The target is a Sel1 repeat family protein.

Target sequence: MKKIICVVSVILFFVSCNKKVEEINTGQKYLKDFNNSKKMEELSNKVLNEGDTIAFLEMSDIYALSSHQKEFLWYALRMATDYEYHGAYYEAYFILHTDYDIEKHEGVNKLANYYLLKAYELGNKDCKASIKERFNQSEIPTSKEYWRTFN

Starting minibinder sequence: SEIEEEFIEALDPDEVDEVREILQPVLSTLRPKARAVIKEIKRQGGNASEEASERLDTLANQIYQTTQVILALMAKRAQ

Here is the predicted structure of the unmutated complex.
Amino acid sequence: MKKIICVVSVILFFVSCNKKVEEINTGQKYLKDFNNSKKMEELSNKVLNEGDTIAFLEMSDIYALSSHQKEFLWYALRMATDYEYHGAYYEAYFILHTDYDIEKHEGVNKLANYYLLKAYELGNKDCKASIKERFNQSEIPTSKEYWRTFN
Amino acid sequence: SEIEEEFIEALDPDEVDEVREILQPVLSTLRPKARAVIKEIKRQGGNASEEASERLDTLANQIYQTTQVILALMAKRAQ
């Protein structure tokens, strides 16, 4: 039976075309979630105490898409160090790379690149374009090799 | 939405799992695209062009709605 194909097609159509006349601003939806203390407490508890990767990704989306991305760095670092989650290493890289002046702050740039390499080594698929942007494909160092060059 | 909820209610547990497996890669595709647009906007000092703002809004809506469906599927599976 093609029931699953039909259901997925309807869901994807709804996702692509779900704009109502009076509610077009998606940033307001994420800001509402960001300001929902109960929801954010539940997400933070799952991230910090359970290492829940699905909760981490939802929380990261809420912070990034409500214009609070810089504030998420704390959670990304906790998740990366406590659980070695590749998505958290990528998120830490992304925040450091986009929310800080890495051209004027060599140490921040180096740290961001170290986290990017950690995410790559752990199999993170979102970092592929960033690796190509930051490194020569024939000369991608390991994170340990990179760290040793840290001044 | 009520339409998505009605379709989800009609799924048995194996179908819930299968739909989740189809939708999860959609998020994995959408998130890097949204992050790239965020990076583009921040390189320009936060002064997004109309085109970049519209692209981000479209991606954010797609991520939000897909996430809500996946969370609803997880909630149904837990029961």

All structures and outcomes come from comparing computed models of the complex, not from measurement.

## Design 1: positions 4 and 39

The binder mutations E4->I/K39->R are predicted to improve binding. I4 keeps the contact with target F14 and adds I11, so a nonpolar side chain plausibly suits this hydrophobic helix better than glutamate. R39 retains target F94 and the E133 salt bridge but leaves T98, while binder I38 gains target A64. Both mutations carry forward into the reference, the best design so far.

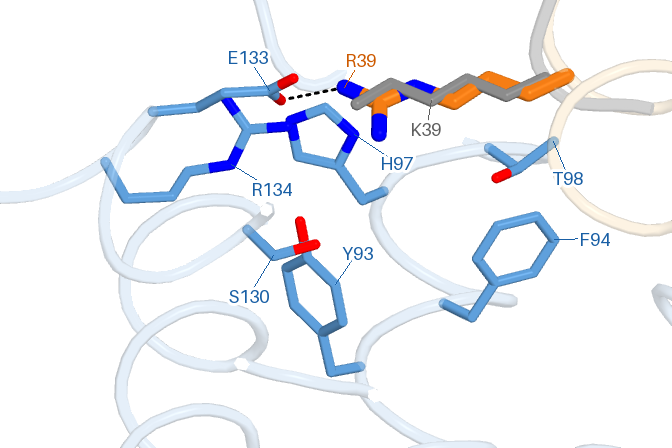
K39->R near target F94, T98 and E133, with the old side chain gray, the new one orange and target residues blue. In every panel, a dashed line is a polar contact in that particular model; the description keeps to bonds found in a majority of the models.

## Design 2: positions 22 and 35

I22->V/R35->G is predicted to impair binding severely, and the binder cannot be placed reliably. In the reference, I22 touches target V8, while R35 bonds to target S60, D61 and E91 and rests against A64 and F94. Glycine removes that side chain and may destabilize the helix, though its effect is not isolated.

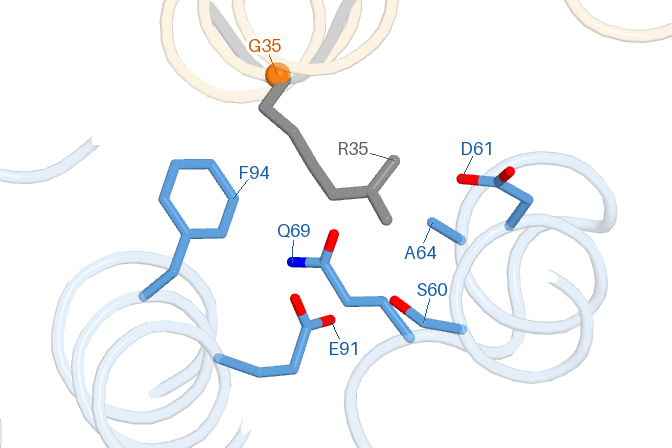
R35->G, superimposed on the reference pose, near target S60, D61, E91 and F94.

## Design 3: positions 39 and 56

With R39->Q/L56->W, predicted binding is greatly impaired. Q39 exchanges the salt bridge to target E133 for a hydrogen bond to T98. W56 presses against target G27 and L65, where leucine only grazed L65. Binder I38 and K42 lose their packing against target A64 and T98, respectively, suggesting that the new contacts disturb the neighboring fit.

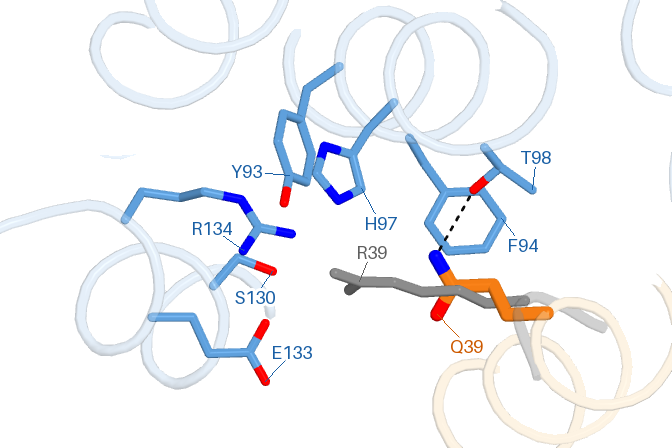
R39->Q beside target F94, T98 and E133.

## Design 4: positions 24 and 32

Q24->E/P32->S is predicted to improve binding and joins the reference. Position 24 stays in marginal contact with target I54. S32 forms a hydrogen bond to target D126, which proline only brushed. Proline has no donor to offer a carboxylate, so this bond is a plausible source of the gain, although E24 may contribute.

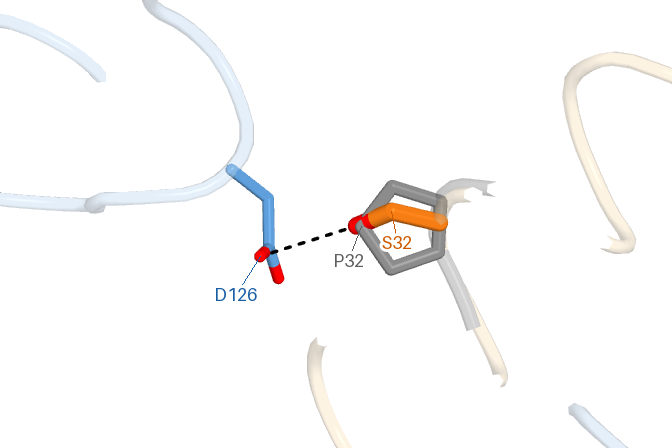
P32->S beside target D126.

## Design 5: positions 11 and 18

A large impairment of binding is predicted for L11->V/E18->W. V11 loses leucine's light contact with target K3 and V7, and W18 meets those residues instead of target I4. The binder shifts, gaining contacts around target Y90 and F94 while its own I4 leaves target V10 and I11. The bulky indole may force this movement.

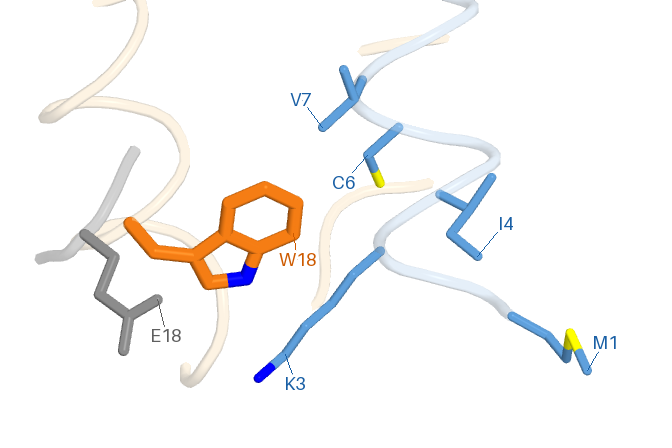
E18->W near target K3, I4 and V7.

## Design 6: positions 39 and 60

R39->Y/A60->V is predicted to impair binding sharply, leaving no dependable model of the complex. Tyrosine cannot reproduce the salt bridge from R39 to target E133. Binder A60 fits against target T26 and L65 in the reference, where branched valine may be too large.

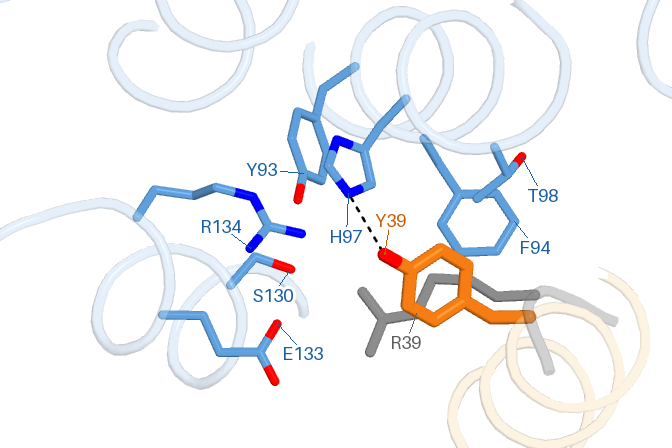
R39->Y near target F94, T98 and E133.

## Design 7: positions 31 and 60

Predicted binding is severely impaired by R31->Q/A60->L, and the binder's placement is uncertain. Glutamine lacks the charge that pairs R31 with target D61, while leucine adds bulk facing target T26 and L65. Either the missing charge or crowding could account for the result.

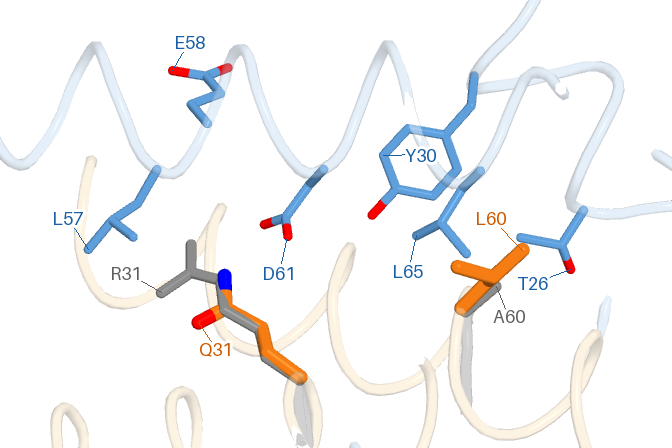
R31->Q/A60->L, superimposed on the reference pose, near target T26, L57, D61 and L65.

## Design 8: positions 35 and 66

R35->W/T66->L is predicted to improve binding, and both mutations enter the reference. W35 gives up arginine's bonds to target S60 and E91 and lies against D61, A64 and F94. L66 lightly touches target I11 as well as V15. Binder I38 gains target F94 and binder K42 forms hydrogen bonds to target Q69 and T98, although binder R39 loses its salt bridge. Better packing around the indole may outweigh the lost charge pairs.

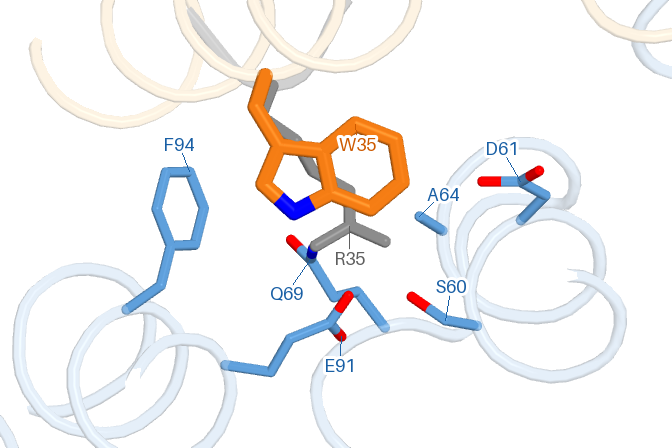
R35->W among target S60, D61, A64, E91 and F94.

## Design 9: positions 7 and 22

For F7->W/I22->E, the prediction is strongly impaired binding. W7 adds target C6 to the existing contacts with V7 and V10, but E22 sets a charge against nonpolar target V8, probably at a desolvation cost. Binder I4, A10 and W35 also lose their contacts with target I11, K3 and D61, respectively.

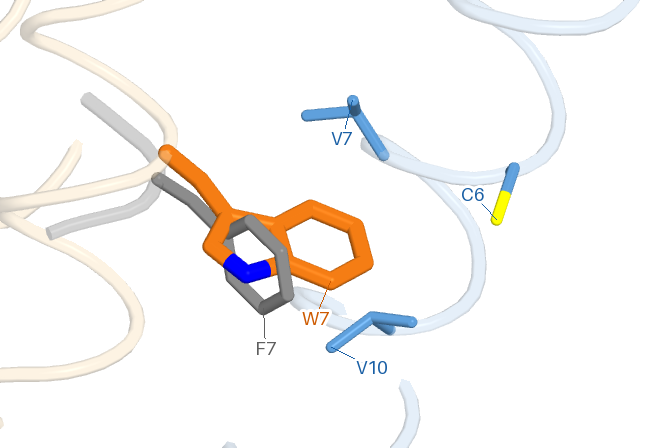
F7->W against target C6, V7 and V10.

## Design 10: positions 61 and 63

N61->S/I63->E is predicted to impair binding greatly, and no reliable arrangement emerges. In the reference, N61 forms a hydrogen bond to target K29 and I63 rests on target L65. Serine may be too short for that bond, and glutamate is a poor partner for leucine.

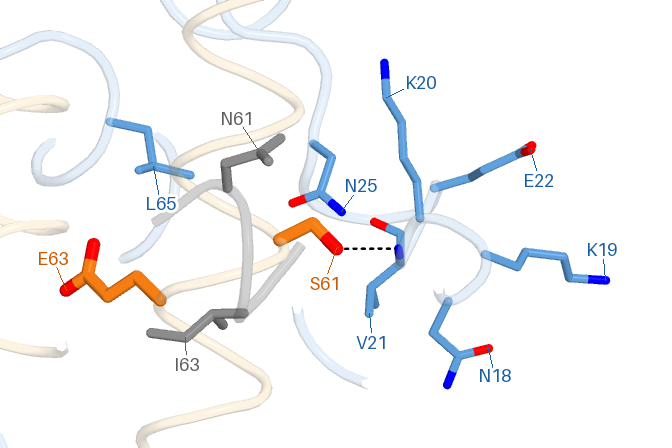
N61->S/I63->E near target N18, E22, N25 and L65.

## Design 11: positions 39 and 71

The pair R39->Y/L71->Q is predicted to impair binding. Y39 keeps target F94, adds T98 and makes its hydrogen bond to E133 instead of Y90. Q71 bonds to target E58, which leucine only skimmed. These gains may not offset the removal of a positive charge and the lost packing between binder R31 and target D61.

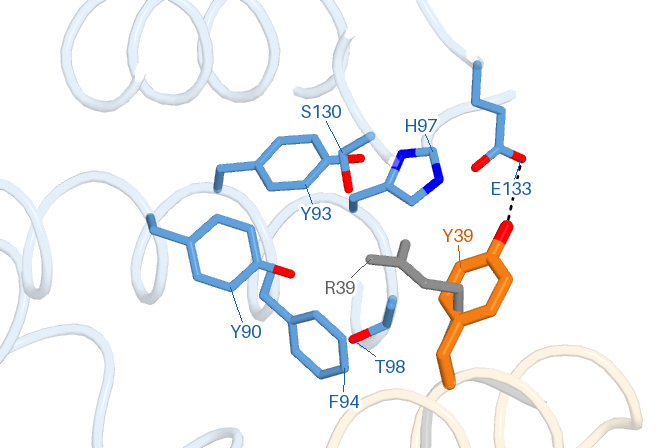
R39->Y beside target Y90, F94, T98 and E133.

## Design 12: positions 19 and 57

Impaired binding is predicted for V19->Y/D57->S. Y19 reaches target V7 in addition to I4 and V8, but binder I4, A10 and E15 each lose a contact with that helix, which suggests crowding. S57 also gives up the hydrogen bonds that aspartate makes to the backbone and side chain of target T26.

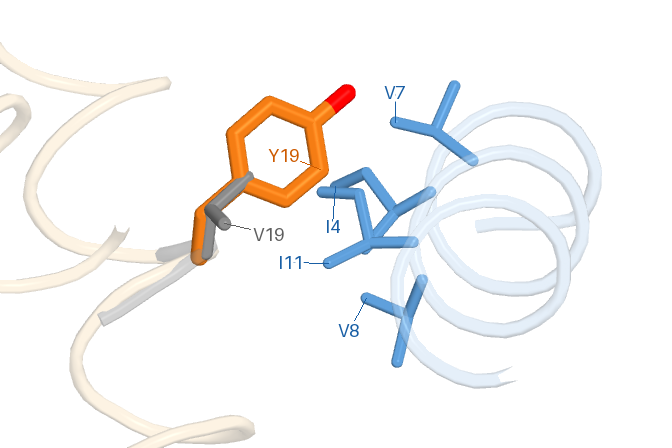
V19->Y near target I4, V7, V8 and I11.

## Design 13: positions 35 and 74

W35->R/M74->K is predicted to impair binding. R35 bonds to target S60 and D61 while keeping A64 and F94, and K74 retains target I54 and adds a salt bridge to D52. However, binder I38 moves from target F94 to A64, and binder K42 loses its hydrogen bond to target T98. Together with design 8, this suggests that tryptophan supports those neighboring contacts.

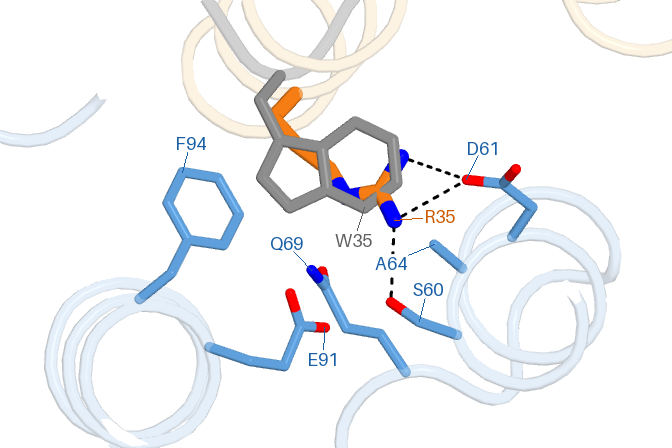
W35->R among target S60, D61, A64 and F94.

## Design 14: positions 31 and 56

R31->N/L56->F severely impairs predicted binding and leaves the binder without a trustworthy placement. R31 bonds to target S60, D61 and E91 in the reference, a network that short, neutral asparagine is unlikely to maintain. F56 adds aromatic bulk near target L65, as W56 does in design 3, and may share responsibility.

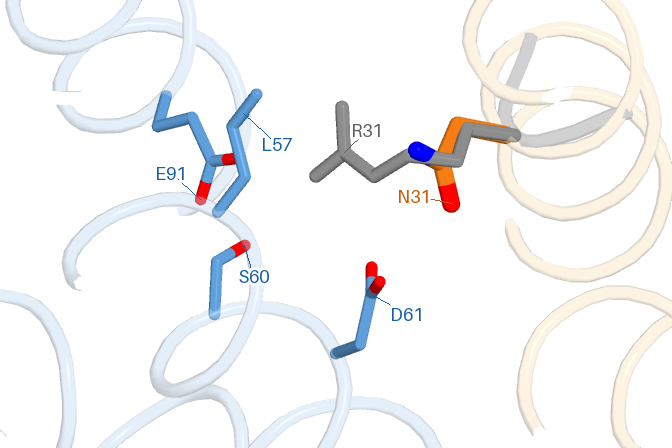
R31->N, superimposed on the reference pose, near target L57, S60, D61 and E91.

## Design 15: positions 10 and 18

A10->Y/E18->W is predicted to impair binding by a wide margin. The binder adopts a different pose: Y10 meets target F150 and N151 instead of K3, and W18 meets target L96 and V108 instead of I4. The original site may not accommodate these large rings, consistent with the shift in design 5.

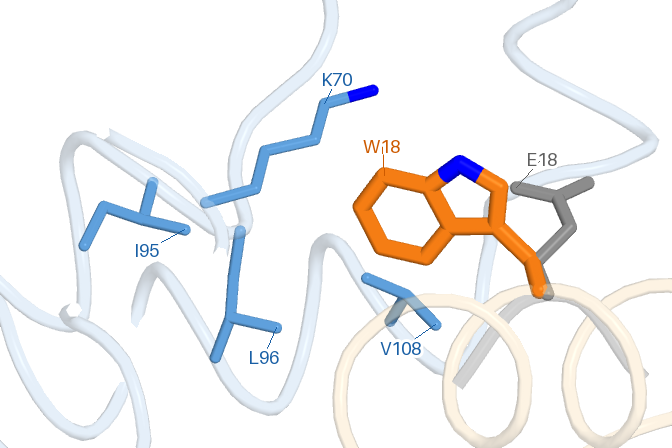
E18->W, with the reference binder superimposed on the new pose, near target L96 and V108.

## Design 16: positions 15 and 35

With E15->D/W35->N, binding is predicted to be strongly impaired. D15 preserves the salt bridge to target K3 and the contact with I4, but no longer packs against K3. N35 keeps only target F94, losing D61 and A64. As in design 13, binder I38 leaves target F94 and binder K42 loses its bond to target T98, again pointing to a supporting role for tryptophan.

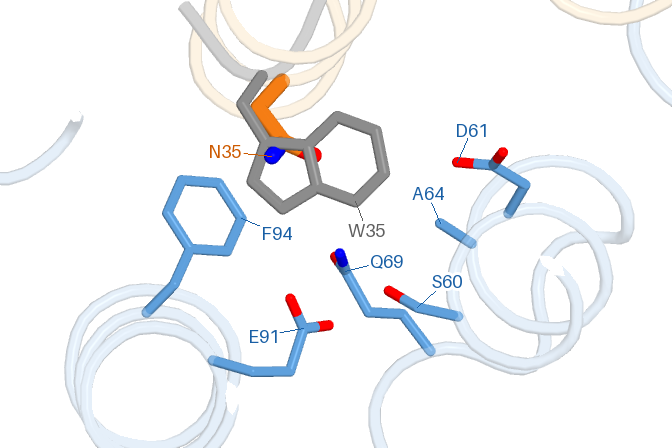
W35->N near target D61, A64 and F94.

## Design 17: positions 60 and 61

A60->S/N61->E is predicted to impair binding greatly. S60 keeps alanine's contacts with target T26 and L65, while E61 replaces the hydrogen bond to target K29 with a salt bridge and also bonds to T26. These local contacts do not explain the result. Farther away, binder W35 leaves target D61 and binder K42 loses its bond to target T98.

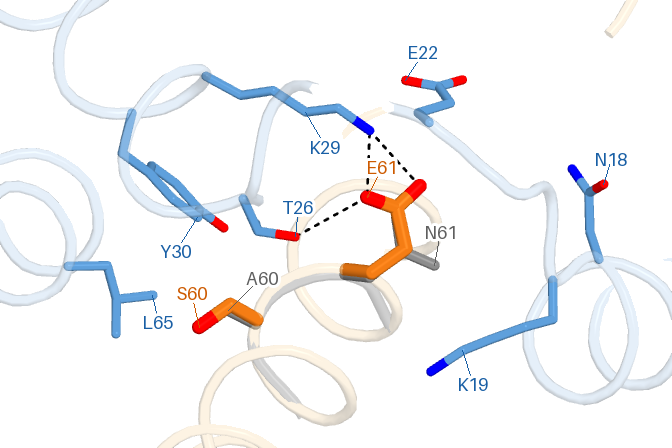
A60->S/N61->E near target T26, K29 and L65.

## Design 18: positions 39 and 63

The prediction for R39->E/I63->V is a large impairment of binding. E39 touches target F94 and T98 but loses the hydrogen bond to Y90, and its charge may be repelled by target E133. The shorter V63 no longer reaches target L65, and binder W35 loses contact with target D61.

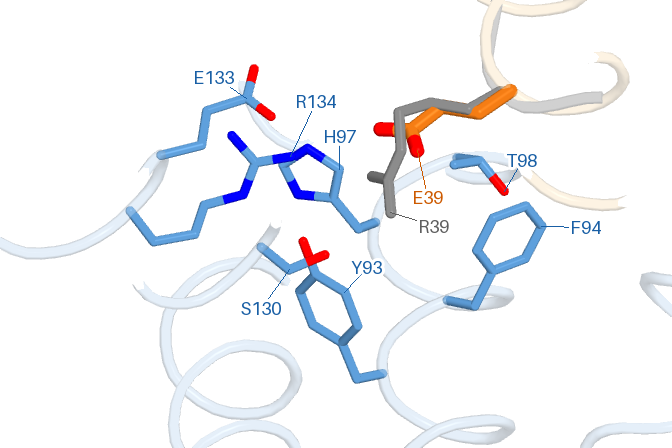
R39->E beside target F94, T98 and E133.

## Final design and target preferences

Design 8 is the best overall. It carries E4->I/Q24->E/P32->S/R35->W/K39->R/T66->L and is predicted to bind far better than the starting design.

Final sequence: SEIIEEFIEALDPDEVDEVREILEPVLSTLRSKAWAVIREIKRQGGNASEEASERLDTLANQIYQLTQVILALMAKRAQ

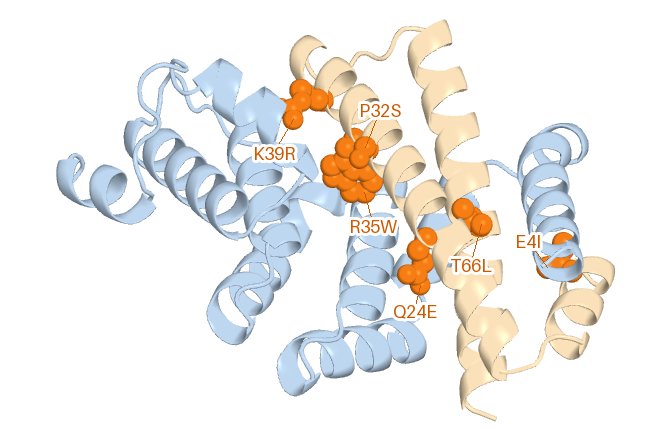
The final complex, with the target pale blue, the binder pale orange and side chains that differ from the start as orange spheres.

Because mutations come in pairs, preferences at single positions are inferences. Along the target's hydrophobic helix from I4 to V15, the predictions favor nonpolar binder residues I4, F7, V19, I22, L23 and V69, with binder E15 pairing with target K3.

On the acidic and aromatic surface around target D61, E91 and F94, they favor a broad ring at binder position 35, flanked by I38 and the long, positive R31, R39 and K42, plus a hydrogen bond donor at 32 facing target D126. Near target T26, K29 and L65, they favor binder D57 and N61 for hydrogen bonding, a small alanine at 60 and isoleucine at 63.

The predictions argue against aromatic bulk at binder positions 10, 18, 19 and 56, larger residues at 60, glutamate at 22, 39 and 63, and shorter side chains at 31 and 35. A new contact tends not to help when it comes at the expense of established ones.